Design review of a minibinder against a DUF2750 domain-containing protein

The target was a DUF2750 domain-containing protein from Actinomycetes.

Target sequence: MTTPSAANSARFFTEAIRDGAVWTVRDADGMPAPMNASGERAMPFWSLRTRAERVREISPEYHPFEVVSIPLDDFQTKWLPGLSRDGLKVGVNWAGARATGYDLSPEEVETRLDIERASGGHPGIKRIEGTAGSLPLRHPSA

Starting sequence of the 64-residue minibinder: SVEELLIRIKYFFDYLFPERGGEFRERLEAFVERLRREGLSDEEIIARARRFAREMLAEYEAEQ

Computed backbone of the complex, before any changes:
Amino acid sequence: MTTPSAANSARFFTEAIRDGAVWTVRDADGMPAPMNASGERAMPFWSLRTRAERVREISPEYHPFEVVSIPLDDFQTKWLPGLSRDGLKVGVNWAGARATGYDLSPEEVETRLDIERASGGHPGIKRIEGTAGSLPLRHPSA
Amino acid sequence: SVEELLIRIKYFFDYLFPERGGEFRERLEAFVERLRREGLSDEEIIARARRFAREMLAEYEAEQ
């Protein structure tokens, strides 16, 4: 049985990979990183704009914030390493009037994004003979 | 707290200026460290850090 928070957390990765972006919030002072009940700071991110806007609408503390997007590539290459360096957790798809949910380490988030990206890969590059069985990539493979 | 404000501001600049966040972080940290050496209270440091961030924002926007 999956709790609502667990379901929201799982959807974060599928939706972020599909859309190539994540969403967060800011105000005039910048990006919030509230301390949770365990004494850990976490910065909130959402996989859909509508998820973030819903929290803004129903959570009084989030009313004054503006929802903004971050390209997924920037999220993975700049934000996650910075959060790891600063000892912050990643709040994934927080919900409800108290804006709570799962807080994951930046390392776990990166790993799960990589897994989800690989799962979205398609065996189409194994076409029959004559496949450009060479990679579909226009760059050299990494 | 000063720590909380610094986190908010650092990631704000990472959002606004993805290629310059490290530069800004160093400037902000040096600024706050100087104020601490001068003996300013946390309340004073918070007020000045906000002003510093707004001035840097205007500077970075003008350079785009």

Nothing here was measured; every structure and outcome is a computed prediction.

The first round introduced F12L/G22E, which was predicted to render the binder far more potent at binding the target. In the binder's first helix, Leu12 lay against target Arg26 and Gly30, as Phe12 had. In its second helix, Glu22 formed a salt bridge with target Arg85, where glycine had made no lasting contact. Binder Tyr11 stopped resting on target Gly82. The new charge pair was a plausible source of the gain, but neither mutation was tested alone. Both were carried forward.

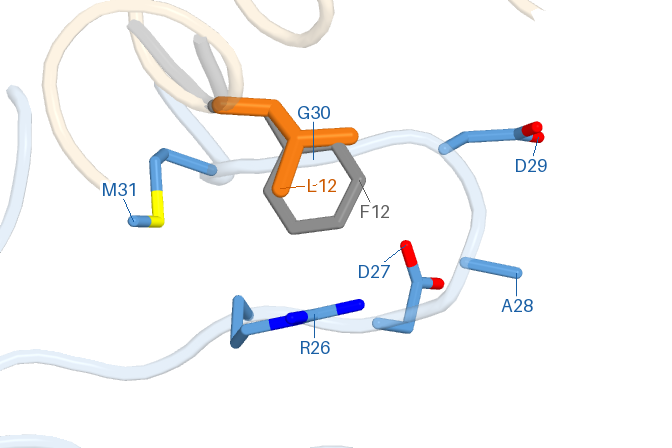
F12L, with the old side chain in gray, the new one in orange and target residues Arg26 through Met31 in blue. Each close-up shows one of several predicted models, with close polar atoms joined by dashes; the text follows the consensus of the predictions, so the two can differ.

R8H, when placed in the best design so far, shifted predicted binding very unfavorably. From the first helix, binder Arg8 had formed a salt bridge with target Asp27, lain along Asp29 through Pro32 and Phe65, and shared a backbone hydrogen bond with Met31. The histidine variant could not be placed reliably on the target. A shorter, mostly neutral ring probably could not replace arginine's reach and charge.

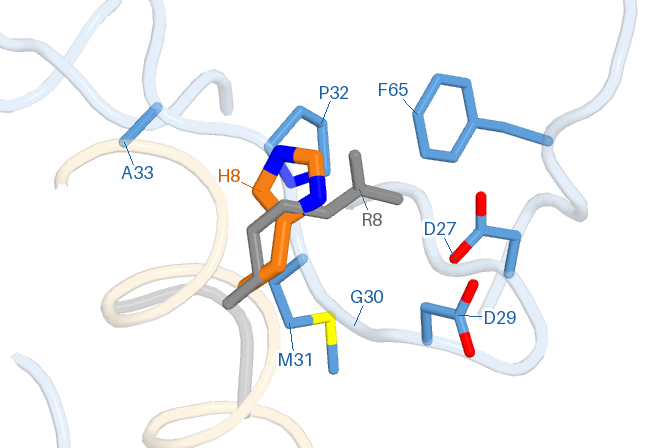
R8H beside target Asp27, Asp29, Met31 and Phe65.

In round three, L12F/R25P within the binding region strongly disfavored modelled binding. Binder Leu12 had touched target Arg26 and Gly30, and binder Arg25 had paired with target Asp86, but the variant gave no dependable bound arrangement. Proline removed that charge and may have distorted the second helix, although its effect could not be separated from the return of phenylalanine.

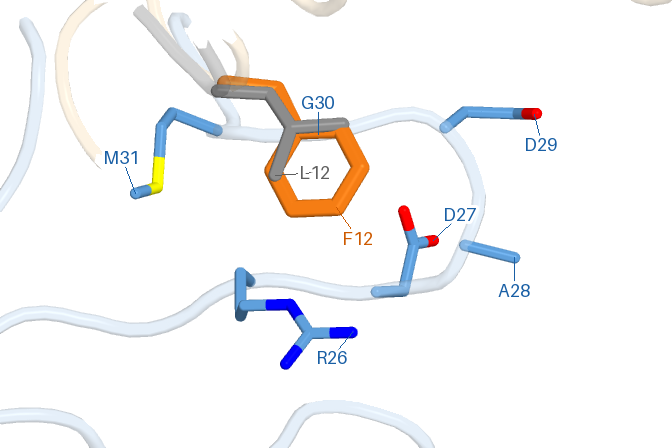
L12F beside target residues Arg26 through Met31.

Against the target, the Y15H form was predicted to perform far worse than the best design so far. Binder Tyr15, late in the first helix, had nestled against target Arg26, Met31, Val68 and Trp79. Histidine kept all but Arg26. This largely hydrophobic patch seemed to suit the larger tyrosine ring better than a small, polar imidazole.

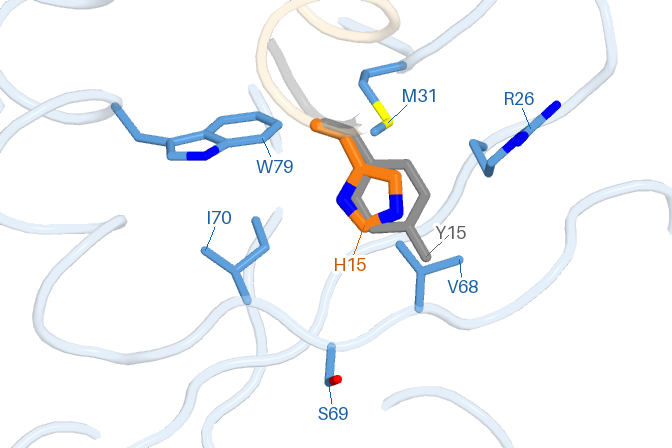
Y15H among target Arg26, Met31, Val68 and Trp79.

For the binder in complex with the target, L16E was computed to be an affinity-neutral change. At the end of the binder's first helix, Leu16 had only grazed target Arg26, whereas glutamate formed a salt bridge with it. The pairing may have only repaid the cost of drawing the charges out of water. Leucine stayed.

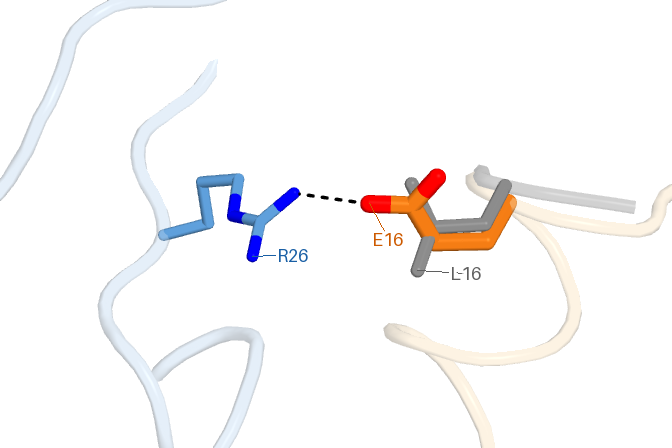
L16E next to target Arg26.

With R8I in the binder, its affinity for the target was expected to fall sharply. No trustworthy complex emerged to compare with the contacts of binder Arg8. Isoleucine is short, branched and uncharged, so it presumably could neither pair with target Asp27 nor stretch along the adjoining loop.

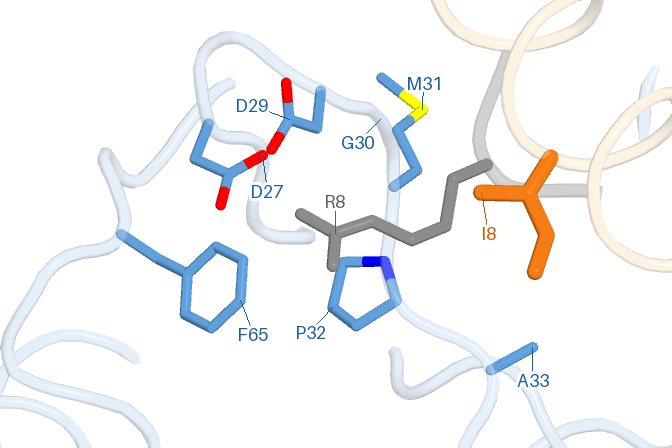
R8I beside target Asp27, Gly30, Met31 and Pro32.

Round seven tried L12Y, which rendered the binder far less potent in the prediction. Binder Tyr12 retained leucine's contacts with target Arg26 and Gly30 and added a hydrogen bond to Arg26, while binder Tyr11 regained its contact with target Gly82. These gains did not explain the loss. A bulky polar ring may simply have fitted poorly beside this target loop.

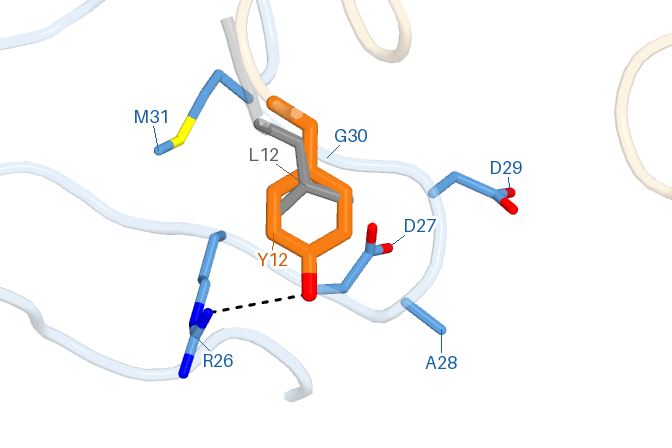
L12Y beside target Arg26, Gly30 and Met31.

Placed in the best design so far, R8W caused a large unfavorable shift in computed binding. Tryptophan still covered target Gly30, Met31, Pro32 and Phe65 and preserved the backbone hydrogen bond. However, the salt bridge to target Asp27 disappeared, and neither binder position 8 nor Leu5 touched target Asp29 any longer. Bulk was apparently no substitute for a flexible, positive side chain on this acidic loop.

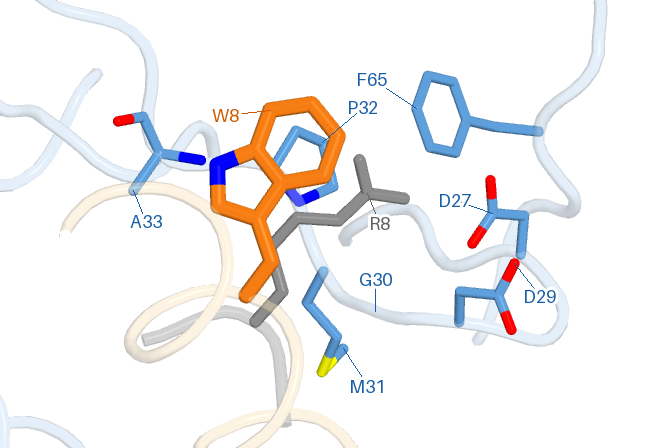
R8W among target Asp27, Met31, Pro32 and Phe65.

Within the binder's first helix, E3D/L12I heavily disfavored predicted binding. Binder Glu3 had only brushed target Arg41, and the shorter aspartate made no consistent contact. Binder Ile12 met target Arg26 and Gly30 just as leucine had, so the contacts hardly accounted for the drop. Both new residues are poorer helix formers than those they replaced, and either could have contributed.

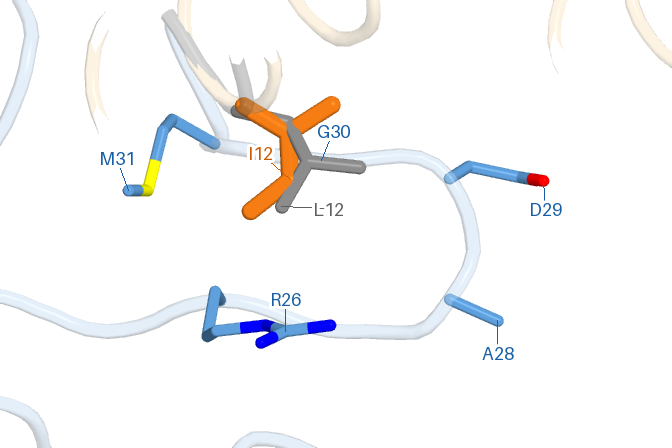
L12I beside target Arg26, Asp29, Gly30 and Met31.

In round ten, the E4W form performed worse in the model than the best design so far. Near the start of the first helix, binder Glu4 had leaned on target Arg41 and formed a salt bridge with it. Tryptophan traded that bridge for broader contact with target Pro32, Ala33 and Arg41. Binder Arg8 gained hydrogen bonds to the backbone of target Gly30 and Met31 but left Phe65, and binder Leu5 left target Asp29. The large ring may have unsettled its neighbors.

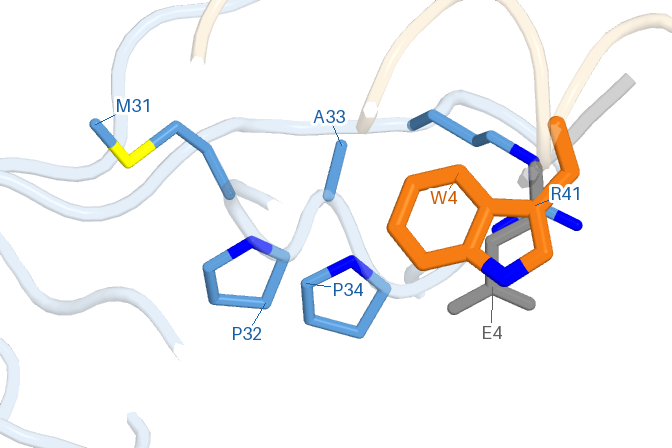
E4W near target Pro32, Ala33 and Arg41.

For the modelled complex, E4H was a strongly affinity-enhancing change. Binder His4 rested against target Ala33 and Arg41, hydrogen bonding to the backbone of the former and also to the latter. Binder Arg8 gained a hydrogen bond to the backbone of target Gly30. A medium-sized, largely uncharged side chain seemed to fit here better than glutamate or tryptophan, and the mutation was carried forward.

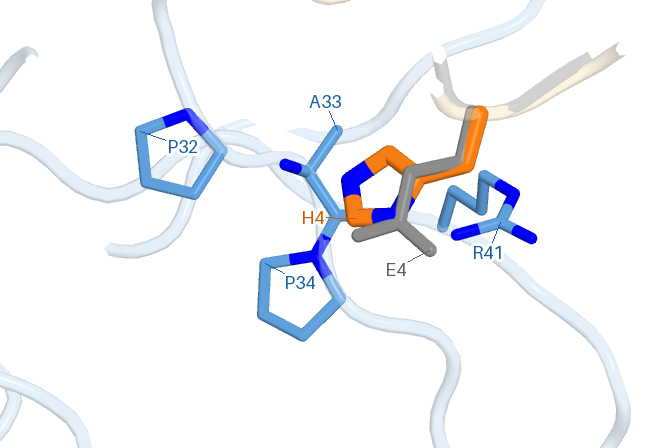
E4H near target Pro32, Ala33, Pro34 and Arg41.

When the binder carried D14L, its predicted affinity rose. In the first helix, binder Asp14 had lacked a stable partner, whereas leucine settled against target Lys78 and Trp79. A nonpolar side chain probably suited the indole ring and the lysine's hydrocarbon stem. Elsewhere, binder Arg25 came to rest on target Arg85, while binder Glu19 and Glu29 approached the like charges of target Asp74 and Asp86, respectively. Binder Leu5 lost its packing with target Asp29, as did binder Tyr11 with target Asp86 and Leu88. Leu14 joined the best design so far.

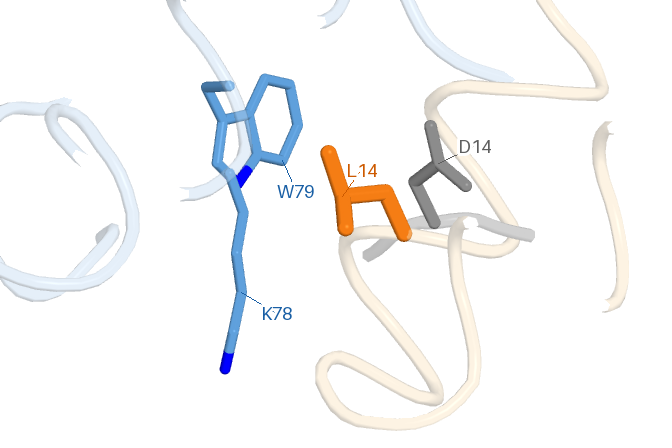
D14L beside target Lys78 and Trp79.

In round thirteen, L14V rendered the binder neither more nor less potent by prediction. Valine touched the same target Lys78 and Trp79, and binder Glu19 no longer sat close to target Asp74. The patch appeared to accept a smaller aliphatic group, but with no clear advantage to the change, leucine was retained.

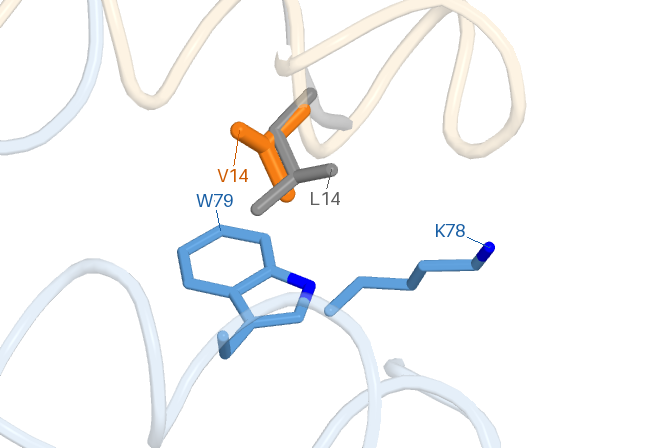
L14V beside target Lys78 and Trp79.

R8V/L14I, introduced into the best design so far, moved computed binding far in the unfavorable direction. Binder Val8 kept the backbone hydrogen bond and touched target Asp29 and Gly30, but lost the Asp27 salt bridge and the packing against Met31. Binder Ile14 reached target Trp79 but no longer Lys78. Binder Glu3 also lost a salt bridge to target Arg41, and binder His4 let go of target Ala33. The earlier rounds made the loss of Arg8 the likelier cause, though this pair did not isolate it.

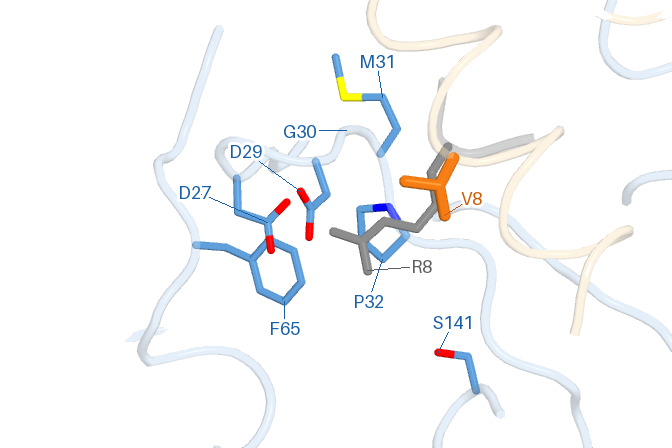
R8V beside target Asp27, Asp29, Gly30 and Met31.

R25Q, in the binder's second helix, was predicted to disfavor binding. Binder Arg25 had bridged to target Asp86 while lying against the like-charged Arg85. Glutamine hydrogen bonded to target Arg85 instead, and the bridge from binder Glu22 to that arginine also vanished. Binder Pro18 gained contact with target Lys78 and binder Glu19 moved clear of target Asp74, but the lost salt bridges seemed to matter more.

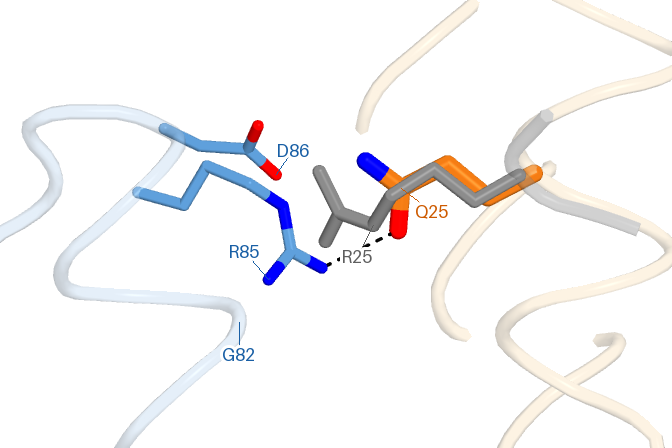
R25Q near target Gly82, Arg85 and Asp86.

Against the target, the H4I form was computed to perform on a par with the best design so far. By then binder His4 engaged target Pro140, Ser141 and Ala142 as well as Ala33 and Arg41, while isoleucine touched only Arg41. Binder Tyr11 regained packing with target Asp86, but binder Arg8 lost its backbone bond to target Met31 and binder Arg50 its bridge to target Asp29. The tie suggested that moderate size and lack of negative charge counted for more than histidine's hydrogen bonds. His4 remained.

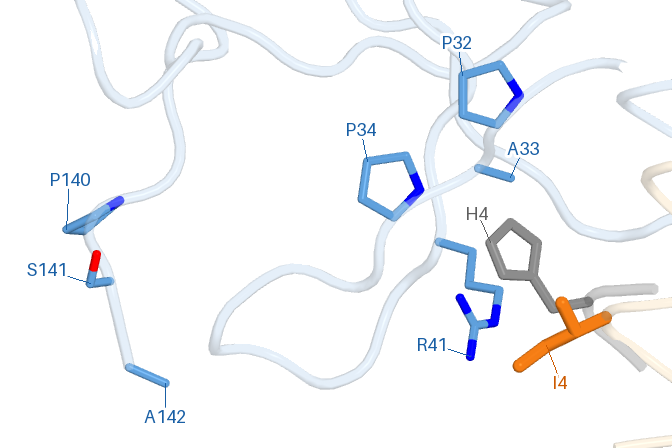
H4I among target Ala33, Arg41, Pro140, Ser141 and Ala142.

In round seventeen, R50L was an affinity-reducing change for the predicted complex. From the third helix, binder Arg50 had formed a salt bridge with target Asp29. Leucine found no lasting partner, and binder His4 slipped off target Ser141. The target's acidic loop appeared to benefit from this additional positive charge.

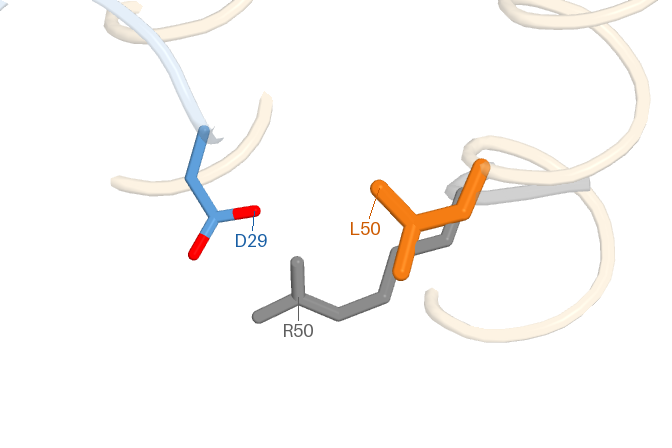
R50L near target Asp29.

With the binder carrying I7M/E29V, its affinity was expected to fall. In the first helix, binder Met7 met target Leu88 as isoleucine had. In the second, binder Val29 removed a like charge near target Asp86 and made no regular contact of its own. Binder Tyr11 regained packing with target Asp86, while binder Glu3 lost its bridge to target Arg41. The contacts offered no clear explanation, and neither mutation could be blamed alone. Both were dropped.

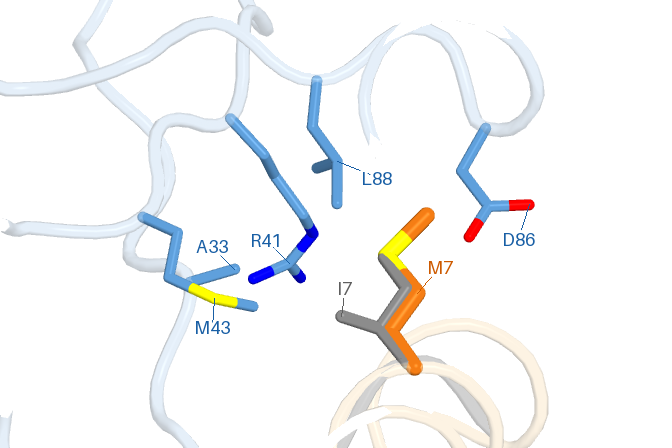
I7M among target Arg41, Met43, Asp86 and Leu88.

The best design overall carried E4H/F12L/D14L/G22E. It was predicted to bind far better than the starting design, and its interface was modelled with confidence.

Final sequence: SVEHLLIRIKYLFLYLFPERGEEFRERLEAFVERLRREGLSDEEIIARARRFAREMLAEYEAEQ

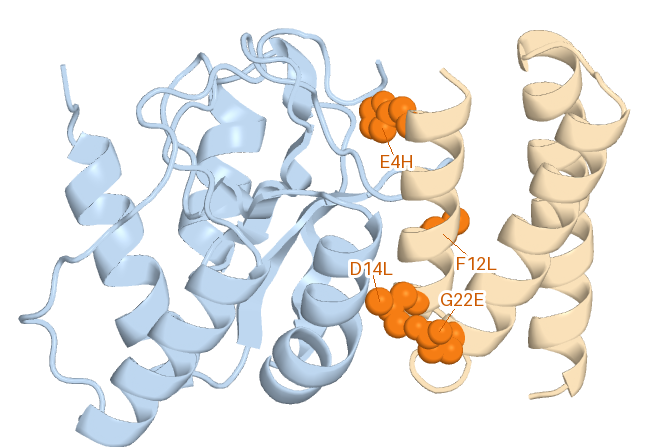
The final complex, with the target in pale blue, the binder in pale orange and the side chains changed by E4H/F12L/D14L/G22E as orange spheres.

The predictions favored an interface carried by the binder's first helix. They called for arginine at position 8, against the target loop from Asp27 to Met31, and tyrosine at 15, against target Met31, Val68 and Trp79. Position 4 did best with histidine or isoleucine near target Arg41, position 12 with leucine beside target Gly30, and position 14 with leucine or valine on target Lys78 and Trp79. Binder Tyr11 lay among target Met31, Met43, Trp79 and Leu83, and binder Lys10 and Glu19 paired with target Asp86 and Lys78, respectively, but these positions were never varied.

From the other helices, the predictions favored complementary charges: binder Arg25 for target Asp86, binder Arg50 for target Asp29, and possibly binder Glu22 for target Arg85, which arrived together with Leu12. They argued against replacing binder Arg8, Arg25 or Arg50, and against tryptophan at 4, tyrosine at 12 or histidine at 15. Added contacts alone did not ensure better predicted binding, which seemed to depend on keeping those arginines and Tyr15 while fitting modestly sized side chains around them.